# Mutating an antibody Fv against a RelE/ParE family toxin

The binder covered a lysine-rich, largely helical surface and an adjoining strand on a type II toxin-antitoxin system RelE/ParE family toxin from Methanomicrobia. All structures and mutational effects described here were computed rather than measured.

Target: MTYNVIAHPRVQKDFKKLYRKDKVRYAHLKKRLKILAENPEVGKPLRNVLKGKWRVHIGSSVLIYEIDKKNNRIVLLDFEHHDKVYK

Starting Fv: VH: QVQLVQSGAEVKKPGSSVKVSCKASGYTFTDHDMNWVRQAPGQGLEYLGIISPEDGLTNYNEKFKGRVTITADKSTSTAYMELSSLRSEDTAVYYCARDGQTDSYGFNGMDVWGQGTMVTVSS VL: DVVMTQSPLSLPVTLGQPASISCRSSQSDDDSVFAVGLYWFQQRPGQSPRRLIYQVSNRDSGVPDRFSGSGSGTDFTLKISRVEAEDVGVYYCMQQVEDLRTFGQGTKLEIK

This is the structural model for those sequences.
Amino acid sequence: MTYNVIAHPRVQKDFKKLYRKDKVRYAHLKKRLKILAENPEVGKPLRNVLKGKWRVHIGSSVLIYEIDKKNNRIVLLDFEHHDKVYK
Amino acid sequence: QVQLVQSGAEVKKPGSSVKVSCKASGYTFTDHDMNWVRQAPGQGLEYLGIISPEDGLTNYNEKFKGRVTITADKSTSTAYMELSSLRSEDTAVYYCARDGQTDSYGFNGMDVWGQGTMVTVSS
Amino acid sequence: DVVMTQSPLSLPVTLGQPASISCRSSQSDDDSVFAVGLYWFQQRPGQSPRRLIYQVSNRDSGVPDRFSGSGSGTDFTLKISRVEAEDVGVYYCMQQVEDLRTFGQGTKLEIK
């Protein structure tokens, strides 16, 4: 069962920027998103203020997302390049 | 109310350059990528390239191999396309077209178009 | 290098009859996790192009429901259920793969 992947406009901008700057890292990102779409619970569920959200590492970056099972979709919320990790 | 208004028609000699402007209004210029497309007389549409006005990052159709330069001026909400080393086959109407913004999916291309700018290259 | 092939290139149609325009891509983007970047544009005589359909089948606001898009993989279709006089013009498909955008050759729709 494969989830549809959608992205917050801020994440869309980050992905476009990555594509234009580093096509190799972008290709890696696409492969990791395919895995996530097939099994979104490979990431780590977050707690406290971020309860209901998930994270996964993609290289040196962190992707924050929600799983919307009712609508069969994953909503990408944030894409951080450094150690700016929500806890 | 979203509008893209382009500069007027131009007549150029082979070997020269042309710079076409596209002034945006009715939306936040830096939130939307801008595309350039051309159409030779009686011919189809041909893609030239794209710019993100926020950071100035571009990507070009390989066919134009360093002849095309796309820029954006945030202070005037204006995108520019410059084509150098002009040839007669560059005679075309040149269009700007913005991408739409979506709350999902990322594929909302060319939802609003400019009126077009005729560029004629003749000896 | 993506090539988009439209068929037919010329489409004379009787008013009120259906019309169908085919678009075939030389490359499939089956690996995309996002929606398929496939568009249809209409260019009426003397006008700039107007987007009709994005993401294969999504009609833009103000586009009549007699226009529908479908397809997957490399094969896509624009259908007009009942052609009206205002539908005269040239129709272009376009495939988008990231920043790369490639138009088909166009299909000229005329009333016979």
């Amino acid at each position: 069962m494969t989830y549809n992947v959608i992205a917050h406009p801020r994440v869309q901008k980050d992905f476009k920027k990555l594509y234009r700057k580093d096509k190799v890292r972008y290709a890696h990102l696409k492969k990791r998103l395919k895995i996530l779409a097939e099994n979104p619970e490979v990431g780590k569920p977050l707690r406290n203020v971020l309860k209901g959200k998930w994270r996964v590492h993609i290289g040196s970056s962190v992707l924050i997302y929600e799983i919307d099972k009712k609508n069969n979709r994953i909503v990408l919320l944030d894409f951080e390049h450094h150690d700016k990790v929500y806890k | 109310q979203v509008q893209l208004v382009q500069s007027g028609a131009e007549v150029k000699k082979p070997g020269s350059s042309v710079k076409v402007s596209c002034k945006a209004s009715g939306y936040t210029f830096t939130d939307h990528d801008m595309n350039w497309v051309r159409q030779a007389p009686g011919q189809g549409l041909e893609y030239l390239g794209i710019i993100s006005p926020e950071d100035g990052l571009t990507n070009y159709n390989e066919k134009f191999k360093g002849r095309v330069t796309i820029t954006a001026d945030k202070s005037t909400s204006t995108a520019y396309m410059e084509l150098s080393s002009l040839r007669s086959e560059d005679t075309a109407v040149y269009y700007c077209a913005r991408d739409g913004q979506t709350d999902s999916y990322g594929f909302n291309g060319m939802d609003v178009w400019g009126q077009g700018t005729m560029v004629t290259v003749s000896s | 290098d993506v090539v988009m092939t439209q068929s037919p290139l010329s489409l004379p149609v009787t008013l009120g009859q259906p019309a169908s325009i085919s678009c075939r891509s030389s490359q499939s983007d089956d690996d995309s996790v996002f929606a398929v970047g496939l568009y249809w544009f209409q260019q009426r005589p003397g006008q700039s192009p107007r987007r009709l359909i994005y993401q294969v089948s999504n009609r833009d606001s103000g586009v009549p429901d007699r226009f529908s898009g479908s397809g997957s993989g490399t094969d896509f279709t624009l259908k007009i259920s009942r052609v009206e006089a205002e539908d005269v013009g040239v129709y272009y498909c376009m495939q988008q793969v990231e920043d790369l955008r490639t138009f088909g050759q166009g299909t000229k729709l005329e009333i016979k």

Binder residues carry H: or L: for the heavy or light chain, and unprefixed residues belong to the target. Numbering is sequential along each chain, not by an antibody scheme. Each candidate was made from, and compared with, the incumbent, the best design so far.

## Candidate 1

H:p.Gly106Pro ranked better and became the incumbent. The glycine in CDR-H3 had only grazed Gln12, whereas proline packed against it, and neighbouring H:Phe107 gained packing on Lys16 and Tyr19. Proline restricts the backbone and may have steadied the loop against the helix.

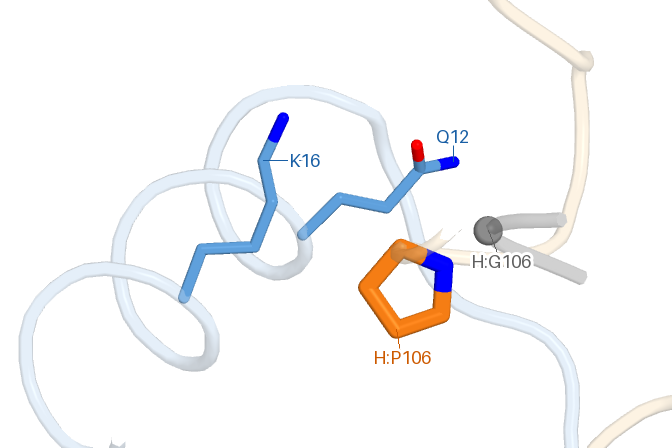
H:p.Gly106Pro is shown with the old residue in gray, the new in orange, and target Gln12 and Lys16 in blue. In every panel, a dashed line is a polar contact in that particular model; some don't hold up in repeat predictions, and the text doesn't count them.

## Candidate 2

L:p.Glu98Met came out far behind in the prediction. The CDR-L3 glutamate had packed against Tyr19 and Tyr26, hydrogen-bonded to Tyr26 and formed a salt bridge with Lys30. Methionine kept the packing and reached Lys16, but both polar links disappeared and the pose shifted. Hydrophobic contact apparently could not replace the carboxylate.

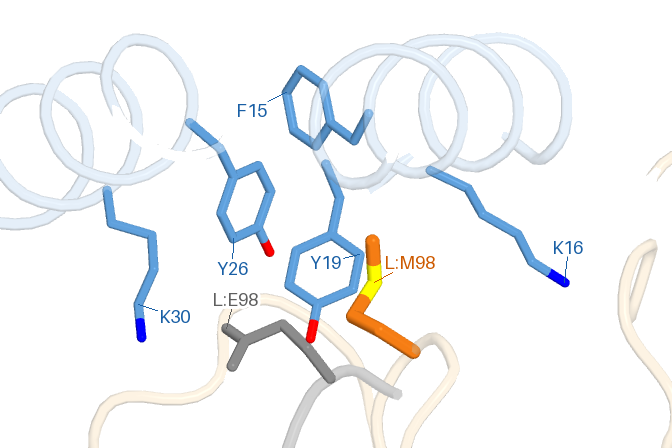
L:p.Glu98Met is shown with Lys16, Tyr19, Tyr26 and Lys30.

## Candidate 3

The predicted effect of L:p.Leu100Asp was positive, and it was carried forward. Leucine had made no lasting contact from CDR-L3, while aspartate hydrogen-bonded to Tyr19, whose hydroxyl is a good donor for a carboxylate. The binder also moved, gaining hydrogen bonds from H:Leu57 to Arg20 and H:Asn59 to Lys23 while losing other contacts, so the benefit may not have been purely local.

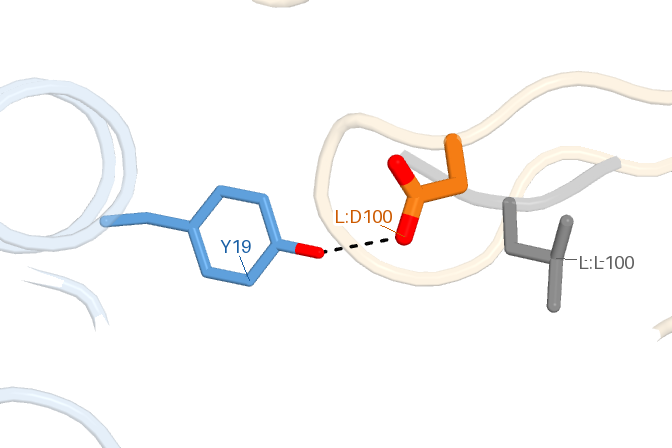
L:p.Leu100Asp is shown beside Tyr19.

## Candidate 4

H:p.Ser52Tyr + L:p.Val33Leu + L:p.Asp99Arg ranked far worse. The complex could not be modelled reliably, leaving only the old contacts to interpret. H:Ser52 had brushed Arg20, L:Val33 had rested on Phe15, Tyr26 and Leu33, and L:Asp99 had formed a salt bridge with Arg20. Charge reversal opposite Arg20 was a plausible cause, though either larger side chain could have contributed.

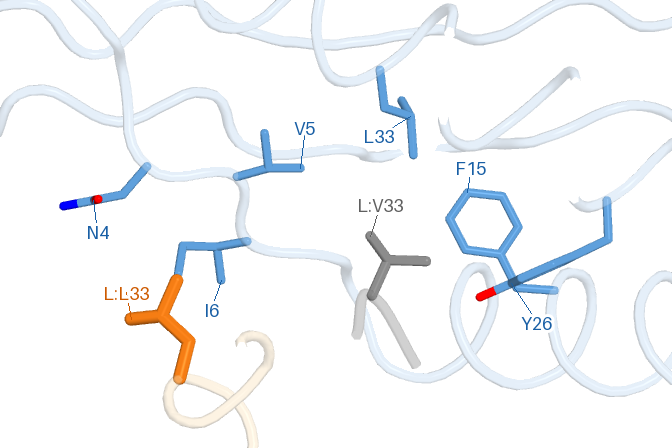
L:p.Val33Leu is laid onto the earlier pose near Phe15, Tyr26 and Leu33.

## Candidate 5

H:p.Asp55Ser had a negative predicted effect. The CDR-H2 aspartate had lain just within reach of Lys17, and serine found no stable partner. A shifted pose gained contacts with Ile6, Ala7 and Lys13 but lost the hydrogen bonds to Arg20 and Lys23. The charge may have helped at a distance on this basic surface.

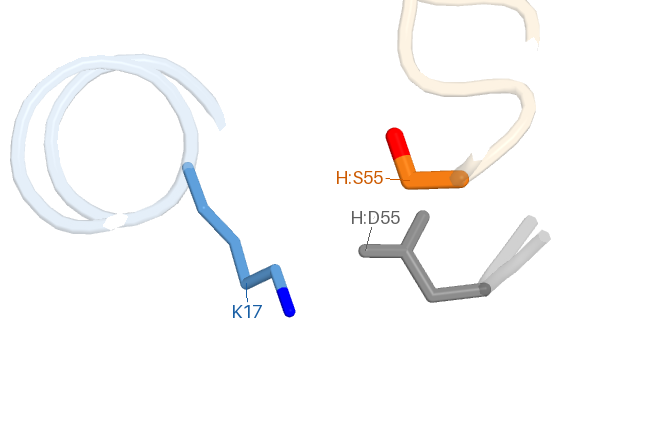
H:p.Asp55Ser is shown beside Lys17.

## Candidate 6

With H:p.Thr102Tyr, the design ranked worse. Threonine had made no persistent contact from CDR-H3, and the ring merely skimmed Gln12. H:Glu54 gained a salt bridge with Lys13, so the contacts did not explain the decline.

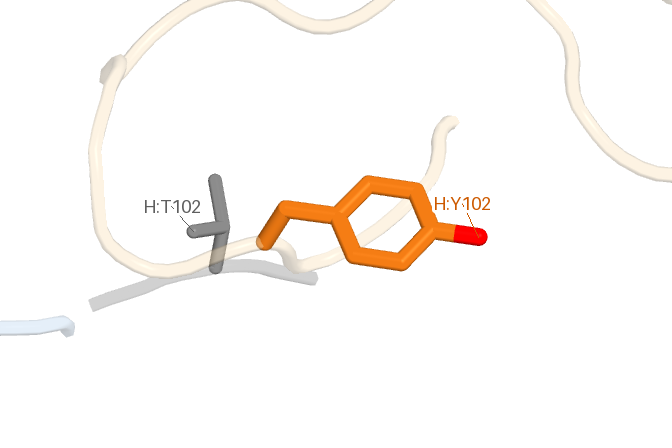
H:p.Thr102Tyr is shown in the new pose, with no target residue near enough to draw.

## Candidate 7

H:p.Ser52Ala + H:p.Asn59Pro + L:p.Val33Ile came out behind in the prediction. In CDR-H2, H:Ala52 remained marginal to Arg20, while H:Pro59 packed on Arg20 at the cost of the hydrogen bond to Lys23. As the pose shifted, L:Ile33 in CDR-L1 kept Leu33 but traded Phe15 and Tyr26 for Lys30 and Lys34. H:Leu57 also lost contacts, and no single mutation could be blamed.

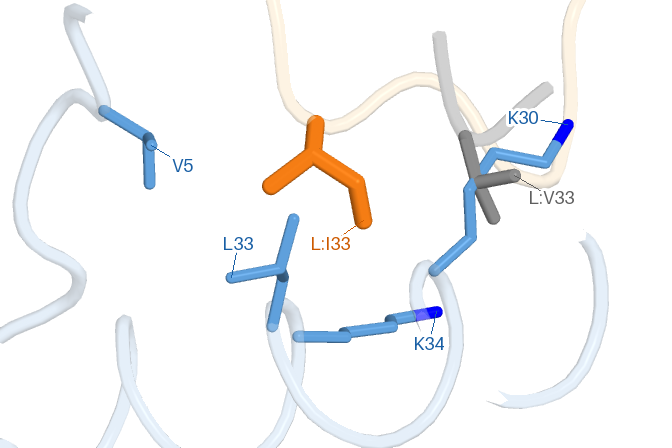
L:p.Val33Ile is shown in the new pose with Val5, Lys30, Leu33 and Lys34.

## Candidate 8

For H:p.Ile51Asp + L:p.Phe34Asn + L:p.Asp99His, the predicted effect was strongly negative. L:Phe34 had spread across Gln12, Phe15, Lys16, Tyr19 and Tyr26. In the altered pose, asparagine lay against Asn4 and Val5, bonding to the latter's backbone. L:His99 replaced the Arg20 salt bridge with a hydrogen bond, and H:Asp51 stayed peripheral. Losing aromatic packing and charge pairing probably hurt, though their shares were unresolved.

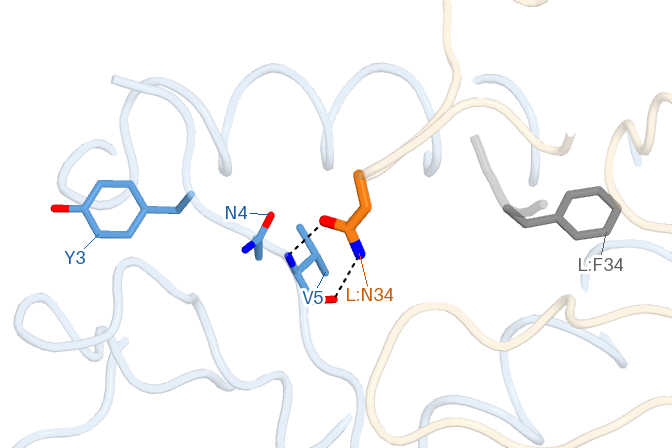
L:p.Phe34Asn is shown in the new pose with Tyr3, Asn4 and Val5.

## Candidate 9

H:p.Ser104Asn ranked about level with the incumbent, which stayed in place. Neither side chain engaged the target steadily from this CDR-H3 position, consistent with a neutral exchange of small polar residues.

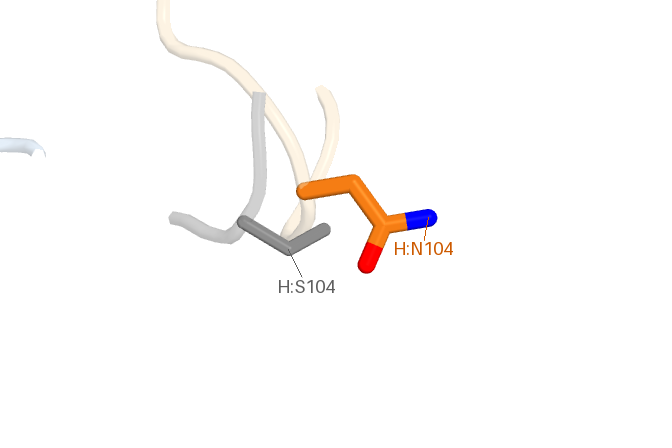
H:p.Ser104Asn is shown with no target residue in drawing range.

## Candidate 10

H:p.Thr102Tyr + H:p.Ser104Asn + L:p.Ala35Pro came out ahead in the prediction, and all three were kept. In a shifted pose, H:Tyr102 packed against Lys16 and hydrogen-bonded to it, while H:Asn104 packed on Ile6 and bonded backbone to backbone with Ala7. H:Tyr105 reached Ile6, and salt bridges formed from H:Glu54 to Lys13 and L:Asp29 to Lys30, although L:Val33 and L:Phe34 gave up some packing.

Alone, the tyrosine had ranked worse and the asparagine level. L:Pro35, like the alanine before it, made no steady target contact. It may have reshaped CDR-L1, or the heavy-chain mutations may have needed each other; no candidate separated these possibilities.

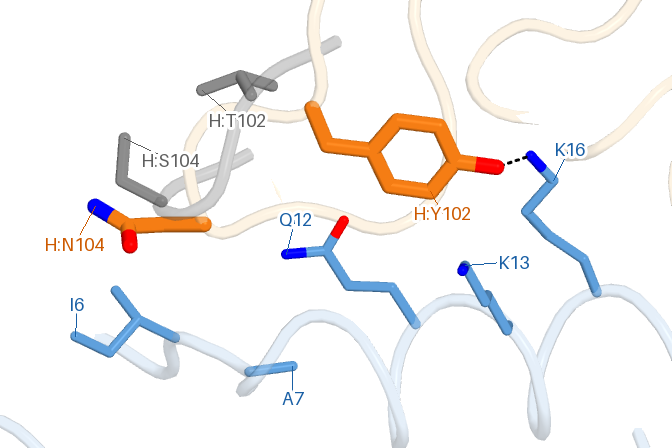
H:p.Thr102Tyr + H:p.Ser104Asn is shown in the new pose with Ile6, Ala7, Gln12 and Lys16.

## Candidate 11

H:p.Asp33Arg + H:p.Tyr105Lys + H:p.Phe107His fell far behind in the prediction, and no trustworthy pose emerged. H:Asp33 in CDR-H1 had paired with Lys16 and Arg20, H:Tyr105 had covered Ile6, and H:Phe107 had lain against Lys16 and Tyr26. Together, the mutations probably brought charge repulsion while removing aromatic packing.

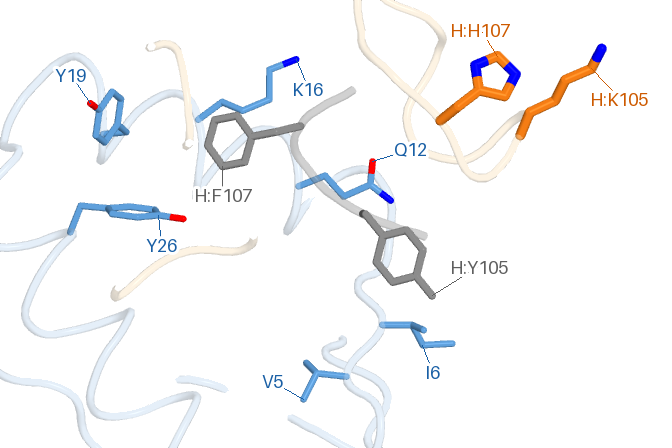
H:p.Tyr105Lys + H:p.Phe107His is laid onto the earlier pose near Ile6, Lys16 and Tyr26.

## Candidate 12

H:p.Asn104Pro + L:p.Ser32Pro + L:p.Asp100Glu ranked much worse. H:Pro104 gave up Ile6 and Ala7 for a backbone hydrogen bond to Gln12. L:Pro32 lost a faint contact with Lys30, and nearby L:Asp30 lost its backbone hydrogen bond to Lys34. Since L:Glu100 still bonded to Tyr19, suspicion fell on the prolines, which constrain loops and lack an amide hydrogen, but neither was tested alone.

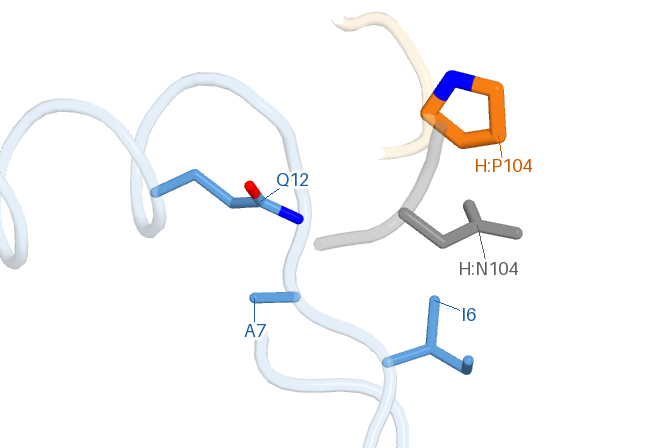
H:p.Asn104Pro is shown with Ile6, Ala7 and Gln12.

## Candidate 13

The predicted effect of L:p.Asp100Ile was negative. Isoleucine only brushed Tyr19, where aspartate had made a hydrogen bond. H:Phe107 gained packing on Tyr19, but H:Asn59 released Lys23 and H:Tyr105 left Ile6. Together with the earlier leucine, this suggested that the site preferred a hydrogen-bond acceptor to an aliphatic group.

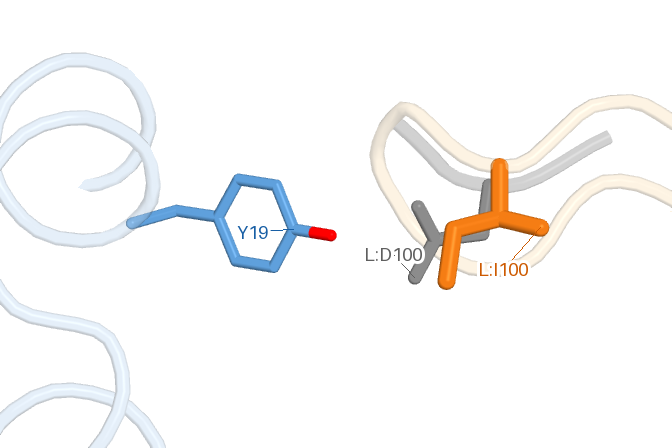
L:p.Asp100Ile is shown beside Tyr19.

## Candidate 14

H:p.Phe107Ile ranked worse than the incumbent. The CDR-H3 phenylalanine had packed against Lys16 and Tyr26, and isoleucine held neither. The ring's reach and flat face seemed to matter beyond hydrophobicity alone.

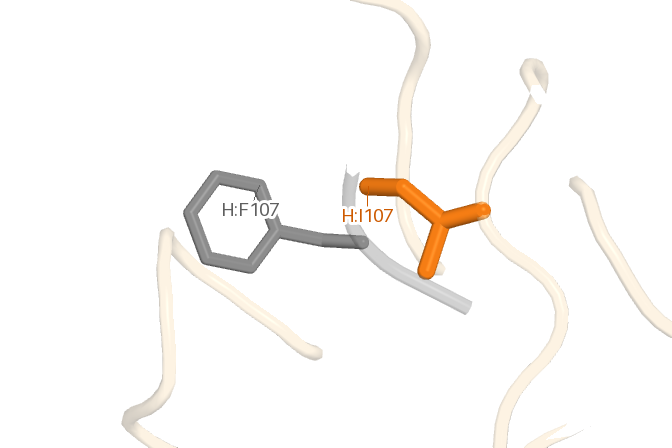
H:p.Phe107Ile is shown in the new pose, with no target residue close enough to draw.

## Candidate 15

L:p.Ser32Met came out behind in the prediction. Serine had lightly touched Lys30 from CDR-L1, and methionine found no steady partner. L:Val33 gained packing on Lys30, but L:Asp29 lost its salt bridge to that lysine, possibly an unfavorable trade.

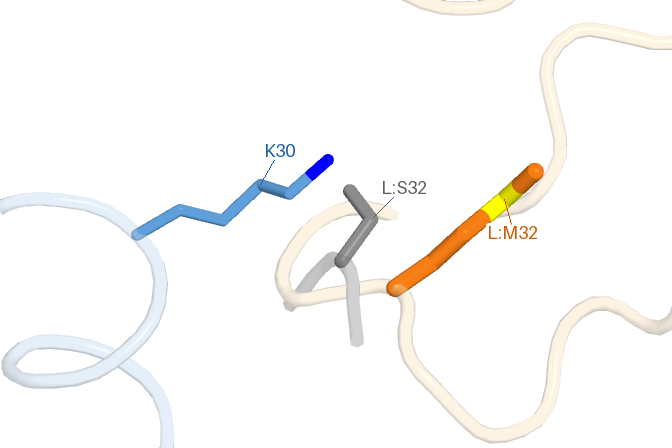
L:p.Ser32Met is shown beside Lys30.

## Candidate 16

H:p.Ile50Thr + H:p.Asp55Ala + L:p.Asp100Ile had a large negative predicted effect. H:Thr50 remained at the edge of Arg20, H:Ala55 lost the slight contact with Lys17, and L:Ile100 could not hydrogen-bond to Tyr19. Contacts with Ile6, Ala7 and Lys23 also went, despite gains at Lys16 and Arg20. Replacing either aspartate alone had already ranked worse, so those costs may have accumulated.

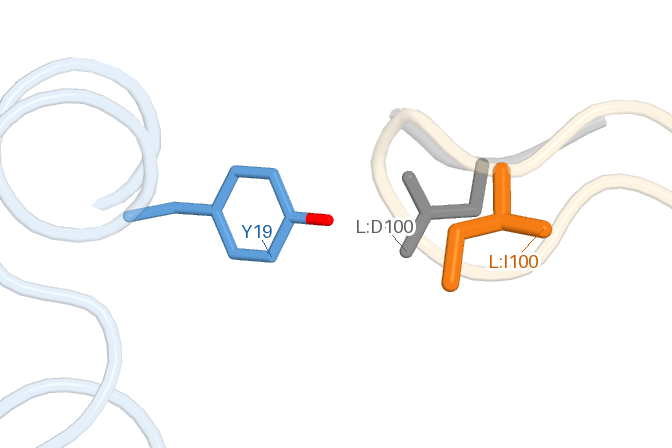
L:p.Asp100Ile is shown with Tyr19.

## The final design

Candidate 10 was the best overall and ranked far better than the start, with a confidently predicted interface. It carried H:p.Thr102Tyr + H:p.Ser104Asn + H:p.Gly106Pro + L:p.Ala35Pro + L:p.Leu100Asp.

Final Fv: VH: QVQLVQSGAEVKKPGSSVKVSCKASGYTFTDHDMNWVRQAPGQGLEYLGIISPEDGLTNYNEKFKGRVTITADKSTSTAYMELSSLRSEDTAVYYCARDGQYDNYPFNGMDVWGQGTMVTVSS VL: DVVMTQSPLSLPVTLGQPASISCRSSQSDDDSVFPVGLYWFQQRPGQSPRRLIYQVSNRDSGVPDRFSGSGSGTDFTLKISRVEAEDVGVYYCMQQVEDDRTFGQGTKLEIK

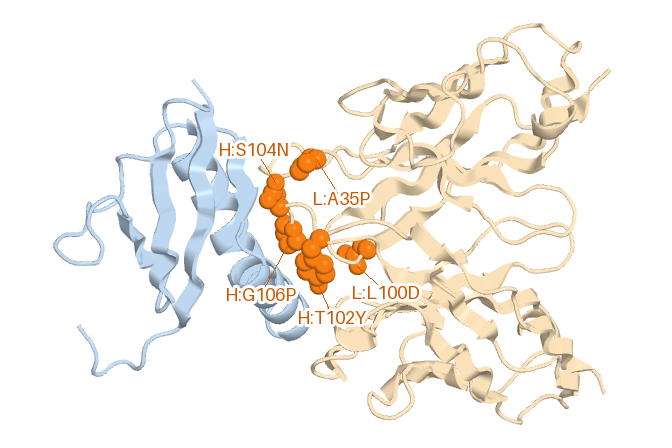
The whole complex is shown with the target in pale blue, the binder in pale orange and the mutated side chains as orange spheres.

## What this target wanted from a binder

The predictions favored carboxylates facing the basic helices. In the final model, H:Asp33 paired with Lys16 and Arg20, H:Glu54 with Lys13, L:Asp99 with Arg20, L:Asp29 and L:Glu98 with Lys30, and L:Asp31 with Lys34. Single mutations directly supported L:Glu98, the more peripheral H:Asp55, and L:Asp100 as a partner for Tyr19.

Between the charges, the favored design supplied hydrophobic packing: L:Val33 and L:Phe34 around Val5, Phe15 and Leu33, H:Leu57 along Lys17, Arg20 and Lys21, a rigid H:Pro106 on Gln12, and an aromatic H:Phe107 on Lys16 and Tyr26. H:Tyr102 held Lys16 while H:Asn104 and H:Tyr105 met the strand, an arrangement that arose from combined mutations including L:Pro35.

The predictions argued against removing the tested acids, replacing the H:Phe107 ring with a branched side chain, or putting methionine at L:Ser32. Less certainly, because the evidence came only from combinations, they also disfavored added positive charge and prolines in place of H:Asn59, H:Asn104 or L:Ser32.